# Shaping a minibinder against a DUF1330 protein

Our target is a DUF1330 domain-containing protein from Sphingomonadales, and the sequence shown may be just one domain of it. The site combines strands, adjoining loops and a helical stretch, with both hydrophobic and charged side chains.

Target sequence: MPFLALSRSAASVAALCLTSSFVAMAQPAAAQGDPAPVTVELRKGEVLQVIAPEAREGGLEARRDYYRDVIPIAENYGFRRLGQLDVEQKVVGEFDPGAFIFFSWPSAANAQAFLDRPDLPEIRARRSDGWSELKIFDDLVEEDTTLILDPNKDYSIVVAWFDPANPGDYRRYLEGIEPAVEREGGRFIYKMRNPTLETNANAEVAPGQITFVEWADREGFARVQKTPEYLAHRSYFASGTTRFEFYWLGVTGRDR

Starting binder, a 63-residue minibinder: MEVLNIILKFLPGMSDKIIRDIAKKYLKKLGSEMSEEEMDQILSKMTTKQLKSFAKYLEEQLQ

Every structure and binding change here is a model's prediction, not an observation. Each step makes one change to the incumbent, the best design so far.

## p.Thr47Ser

Binder Thr47 sits in a loop, and with no reliable pose for the starting design, we cannot assign it contacts. Is p.Thr47Ser enhancing, neutral or detrimental for predicted affinity?

Enhancing, and it becomes the incumbent. A pose emerges in which Ser47 hydrogen-bonds to target Glu94. Both residues offer a hydroxyl, so shedding the methyl group may simply suit this loop better.

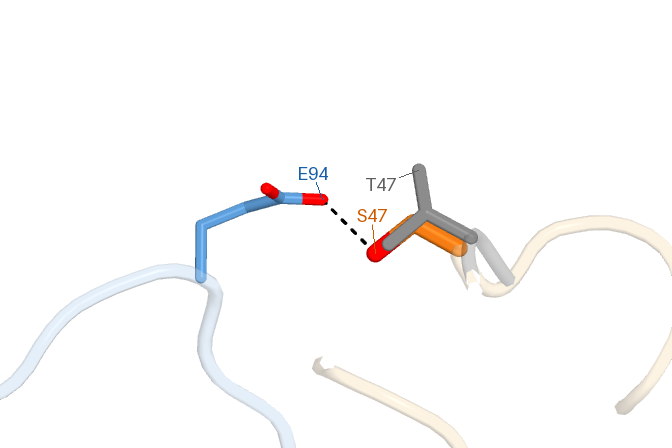
The p.Thr47Ser change beside target Glu94, with the old side chain gray, the new one orange and target residues blue. Throughout, dashed lines are the polar contacts of just the one model drawn; the text counts only contacts that most of the models share.

## p.Leu27Asn

Binder Leu27, in helix 2, makes no lasting contact with the target. If we drop p.Leu27Asn from the panel, do we miss a better binder?

No, predicted binding declines sharply, and the model cannot settle on a pose. Interface contacts do not explain this. Perhaps leucine supports the binder's own fold, which polar, helix-unfriendly asparagine would do poorly.

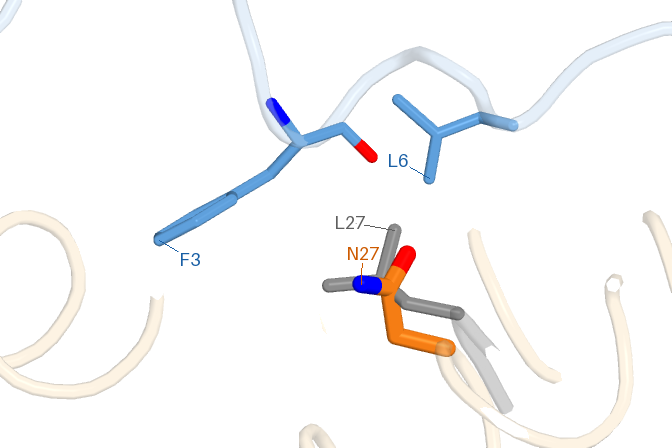
The p.Leu27Asn change with target Phe3 and Leu6.

## p.Ile42Val

Binder Ile42, in helix 3, rests against target Phe237, Ala238 and Phe244. Would you expect p.Ile42Val to loosen the hold?

Yes, the predicted hold loosens, and the pose becomes uncertain. Valine is one carbon shorter and probably underfills this hydrophobic patch.

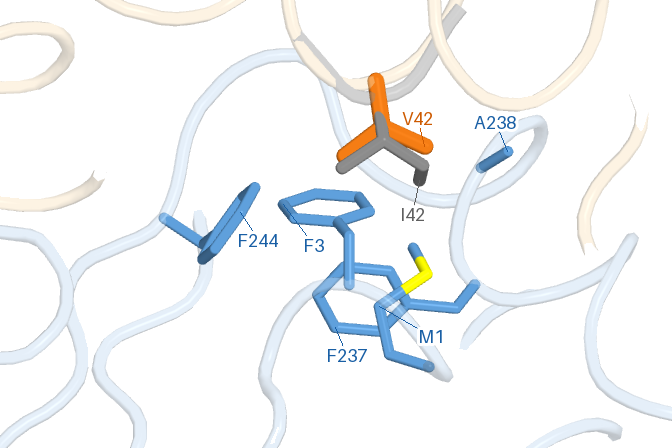
The p.Ile42Val change with target Met1, Phe3, Phe237, Ala238 and Phe244.

## p.Ser47Asp

Binder Ser47 hydrogen-bonds to target Glu94. How would you classify the effect of p.Ser47Asp on predicted affinity?

Strongly detrimental, with no dependable pose remaining. Aspartate replaces a hydrogen-bond donor with a negative charge, which the glutamate would likely repel.

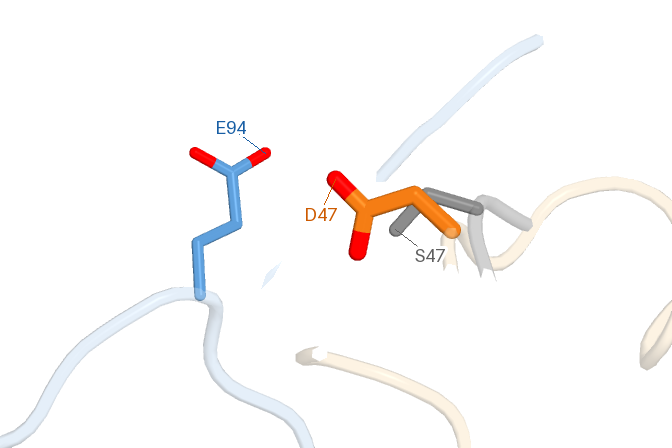
The p.Ser47Asp change beside target Glu94.

## p.Glu33Asp

Binder Glu33, in a loop, has a backbone hydrogen bond with target Arg234. I'm tempted to skip p.Glu33Asp. Would that cost us a better binder?

Yes, keep it: it is predicted to bind better and becomes the incumbent. Asp33 forms a salt bridge with Arg234. The charge is unchanged, so the shorter side chain presumably places it better.

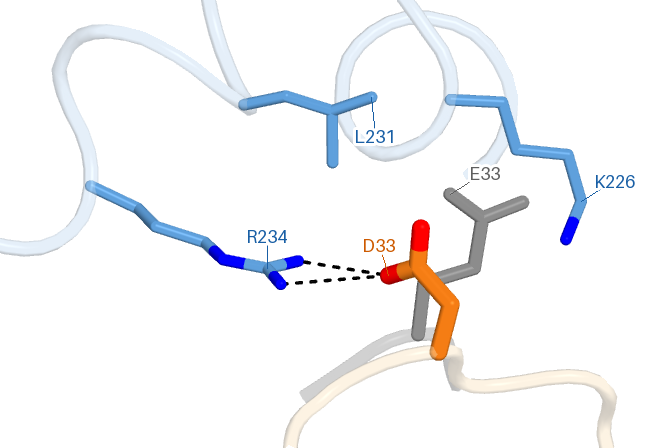
The p.Glu33Asp change with target Lys226, Leu231 and Arg234.

## p.Glu60Lys

Binder Glu60, in helix 4, hydrogen-bonds to target Gln89. Does p.Glu60Lys weaken the grip?

Yes, the modelled grip weakens. Lys60 finds no consistent partner, and the binder shifts. Lysine cannot accept a hydrogen bond as glutamate does, which may release this end of the helix.

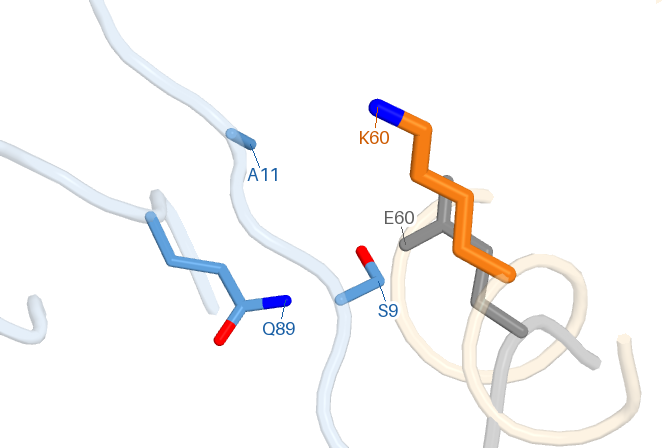
The p.Glu60Lys change with target Ser9, Ala11 and Gln89.

## p.Met34Gln

Binder Met34, in a loop, only grazes target Arg234. Will p.Met34Gln raise predicted affinity, lower it or leave it alone?

It lowers it, even though Gln34 now lies against Arg234. The added contact does not explain the result; methionine's hydrophobic side chain may matter within the binder itself.

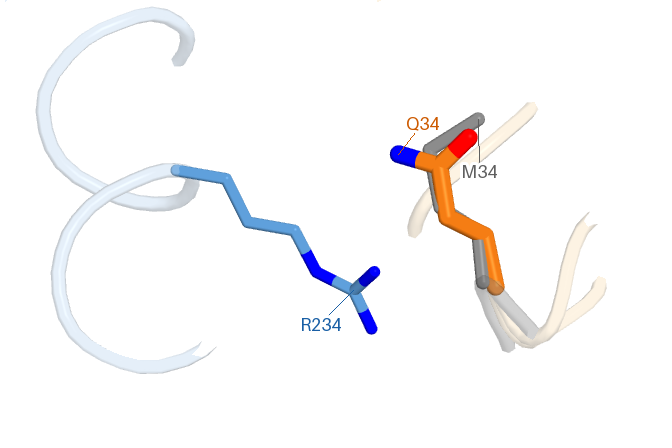
The p.Met34Gln change beside target Arg234.

## p.Lys49Leu

Binder Lys49, in helix 4, lies against target Glu94. Would leaving out p.Lys49Leu mean overlooking a better binder?

No, computed binding declines. Leu49 only brushes target Gly93 and Glu94. A long, positive side chain probably suits this acidic spot better than a branched hydrocarbon, even without a salt bridge.

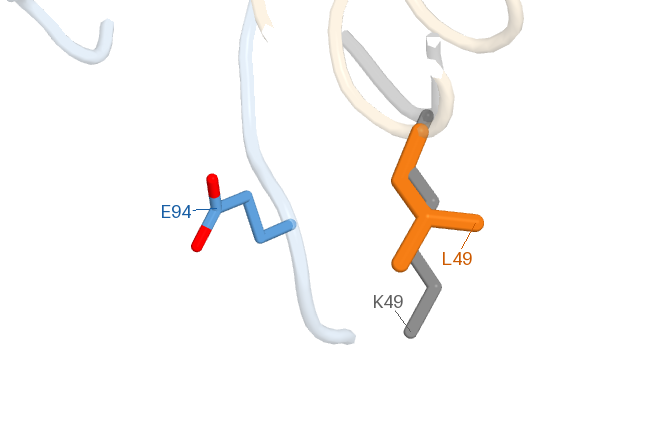
The p.Lys49Leu change beside target Glu94.

## p.Phe54Leu

Binder Phe54, in helix 4, leans on target Val91 and Val92 and shares a backbone-to-backbone hydrogen bond with Val91. Should p.Phe54Leu loosen the hold?

Yes, it loosens in the model. Leu54 keeps the hydrogen bond and the Val92 contact but no longer packs against Val91. Binder Lys45 also loses its packing against target Ala238, Thr241 and Phe244, suggesting that the ring's fit helps seat other parts of the binder.

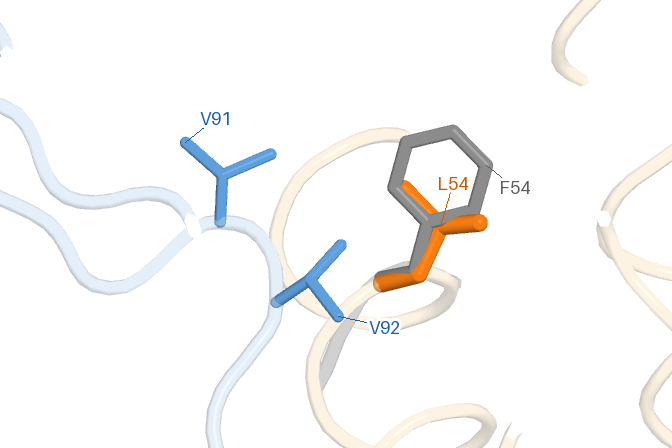
The p.Phe54Leu change with target Val91 and Val92.

## p.Gln50Ser

Binder Gln50, in helix 4, presses against target Val92, Gly93 and Glu94 and hydrogen-bonds to the backbone of target Phe244. Where does p.Gln50Ser fall: enhancing, neutral or detrimental?

Strongly enhancing for predicted affinity, and we have a new incumbent. Yet Ser50 loses the hydrogen bond and merely skims the other three residues. The contacts alone cannot account for the gain; possibly glutamine crowds the interface and serine lets its neighbours settle.

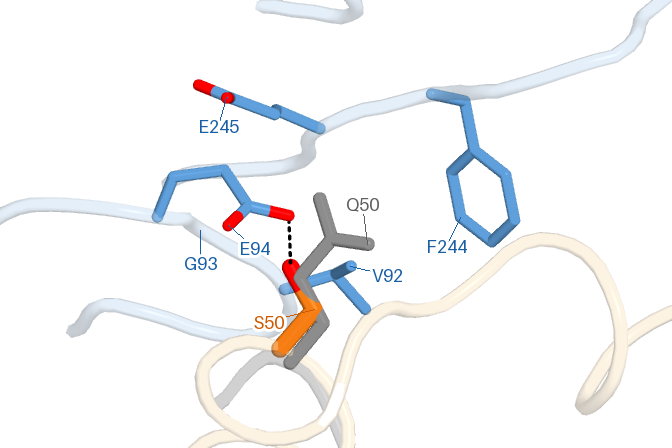
The p.Gln50Ser change with target Val92, Gly93, Glu94, Phe244 and Glu245.

## p.Phe54Trp

Binder Phe54 still covers target Val91 and Val92, with its backbone bonded to Val91. Suppose we set p.Phe54Trp aside. Do we lose a better binder?

No, predicted binding falls steeply. Like leucine, Trp54 retains the backbone bond and the Val92 contact but gives up packing on Val91. With a smaller and a larger residue both faring worse, the spot seems to favor phenylalanine's particular shape.

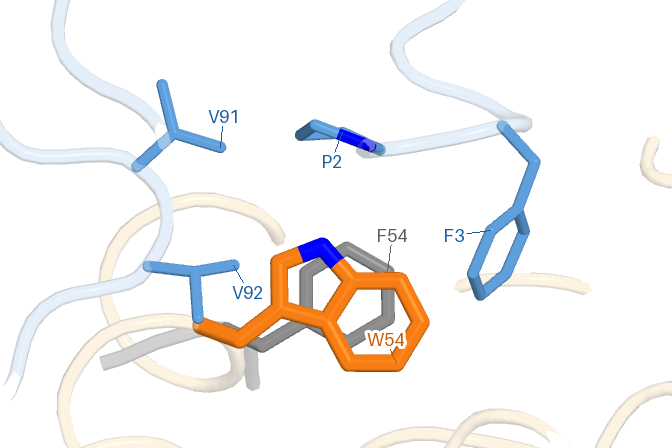
The p.Phe54Trp change with target Pro2, Phe3, Val91 and Val92.

## p.Lys45Glu

Binder Lys45, in helix 3, hydrogen-bonds to the backbone of target Ala238 and Thr241 and nestles against both, along with Thr242 and Phe244. Would you expect p.Lys45Glu to slacken the hold?

Yes, the predicted hold slackens greatly, and the model no longer places the binder with confidence. Lysine's ammonium group can donate hydrogen bonds to backbone carbonyls, whereas glutamate would likely face those oxygens with nothing to give.

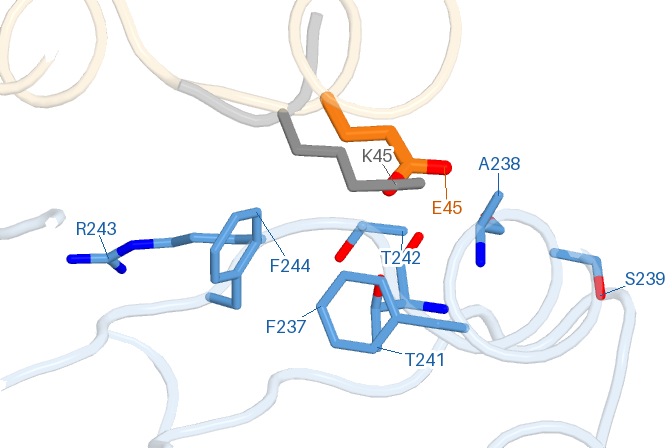
The p.Lys45Glu variant laid onto the earlier design's pose, with target Phe237, Ala238, Ser239, Thr241, Thr242, Arg243 and Phe244.

## p.Ser47Thr

Binder Ser47 keeps its hydrogen bond to target Glu94. How would you classify p.Ser47Thr, which restores the starting residue in the present incumbent?

Detrimental to predicted affinity. Thr47 makes the same hydrogen bond and adds packing against Glu94, so lost contact is not the explanation. As in the first step, serine does better, perhaps because a branched side chain constrains the loop.

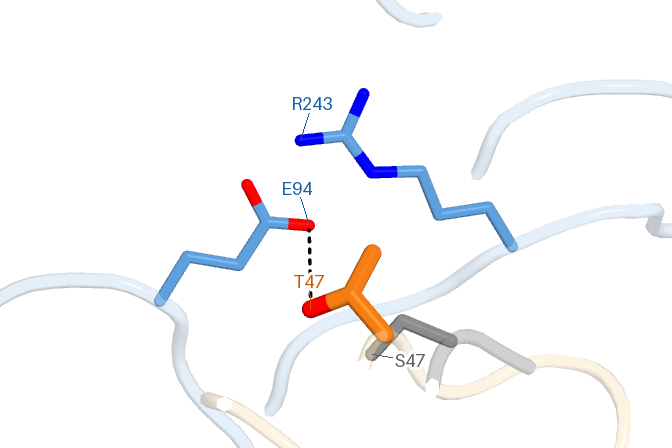
The p.Ser47Thr change with target Glu94 and Arg243.

## p.Ser53Asn

Binder Ser53, in helix 4, sits against target Lys90 and hydrogen-bonds to the backbone of target Val91 and Gly93. If I strike p.Ser53Asn from the panel, is a better binder lost?

No, modelled binding is much weaker. Asn53 keeps the Lys90 and Gly93 contacts, but the pose moves, and both position 53 and binder Phe54 lose their hydrogen bonds to Val91. The bulkier amide probably pries the helix away from the strand.

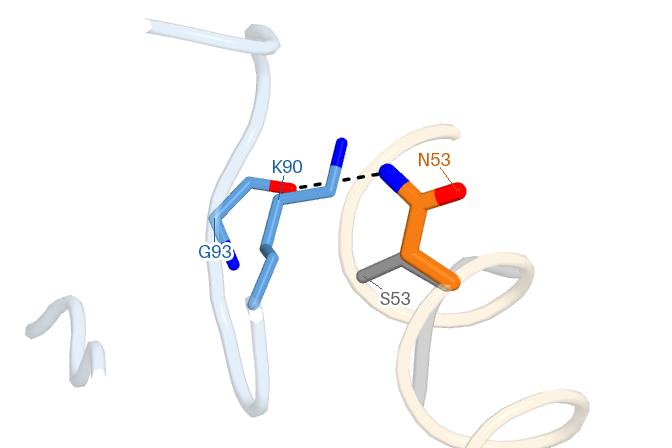
The p.Ser53Asn change with target Lys90 and Gly93, the old binder laid onto the new pose.

## p.Glu38Lys

Binder Glu38, in helix 3, forms a salt bridge with target Arg234. Does p.Glu38Lys loosen the binder's grip?

Yes, by a wide margin in the prediction, and no trustworthy pose survives. Reversing the charge likely turns attraction to the arginine into repulsion.

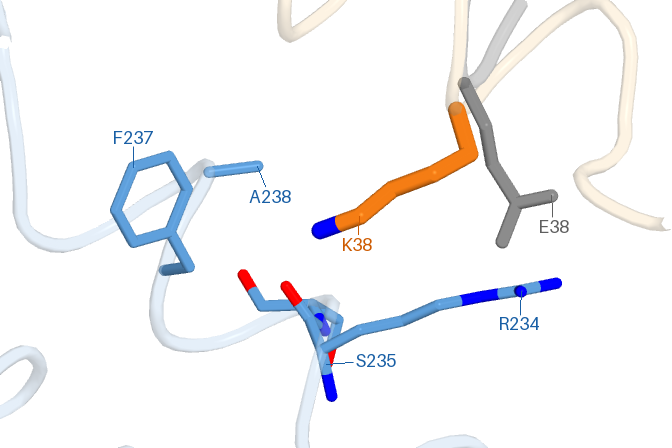
The p.Glu38Lys variant laid onto the earlier design's pose, with target Arg234, Ser235, Phe237 and Ala238.

## p.Met34Ser

Binder Met34 remains in glancing contact with target Arg234. Is p.Met34Ser enhancing, neutral or detrimental for predicted affinity?

Detrimental. Ser34 touches Arg234 just as lightly, while the pose shifts and binder Ile42 gains contact with target Phe3. These contacts offer no clear cause, but two polar replacements have now fared worse, hinting that methionine helps organize the binder's loop.

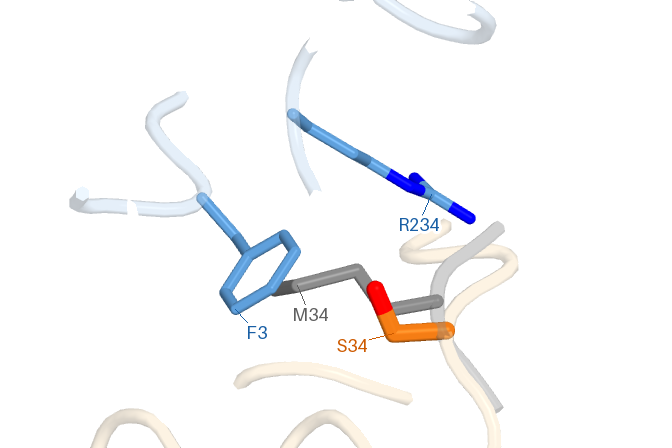
The p.Met34Ser change with target Phe3 and Arg234.

## The resulting design

The best design overall carries p.Thr47Ser, p.Glu33Asp and p.Gln50Ser. It is predicted to bind far better than the start, with a confidently modelled interface.

Final sequence: MEVLNIILKFLPGMSDKIIRDIAKKYLKKLGSDMSEEEMDQILSKMSTKSLKSFAKYLEEQLQ

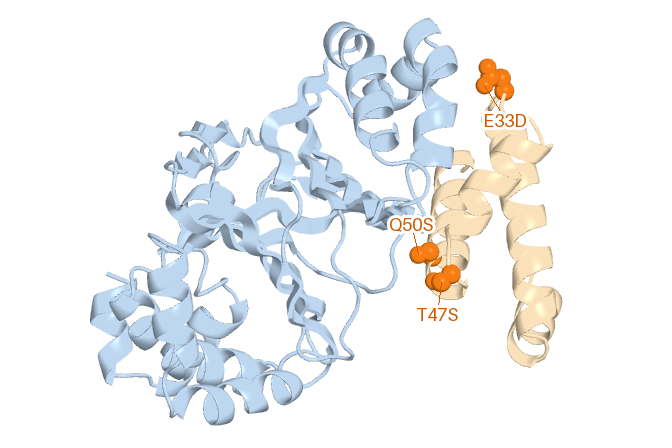
The whole final complex, with the target pale blue, the binder pale orange and side chains that differ from the start as orange spheres.

## What this target wants

Around target Arg234, the predictions favor acidic partners: binder Asp33 and Glu38. On target Phe237, Ala238 and Phe244, they favor the full hydrophobic reach of binder Ile42, with Lys45 donating hydrogen bonds to the nearby target backbone. Binder Gln41, Met46 and Tyr57 add packing across the site, though no step tests them.

Along target Lys90 to Glu94, the predictions favor small serines at binder positions 47, 50 and 53, lysine at 49, and phenylalanine at 54 over the two valines. They also favor keeping binder Glu60, Leu27 and Met34, although none is a main contact in the final model.

They disfavor an acid facing target Glu94, charge reversal at binder positions 38, 45 or 60, extra bulk where serine fits, and resizing Ile42 or Phe54 in the ways tried. Above all, they favor fit over sheer contact: here a side chain can touch more of the target and still lower predicted affinity.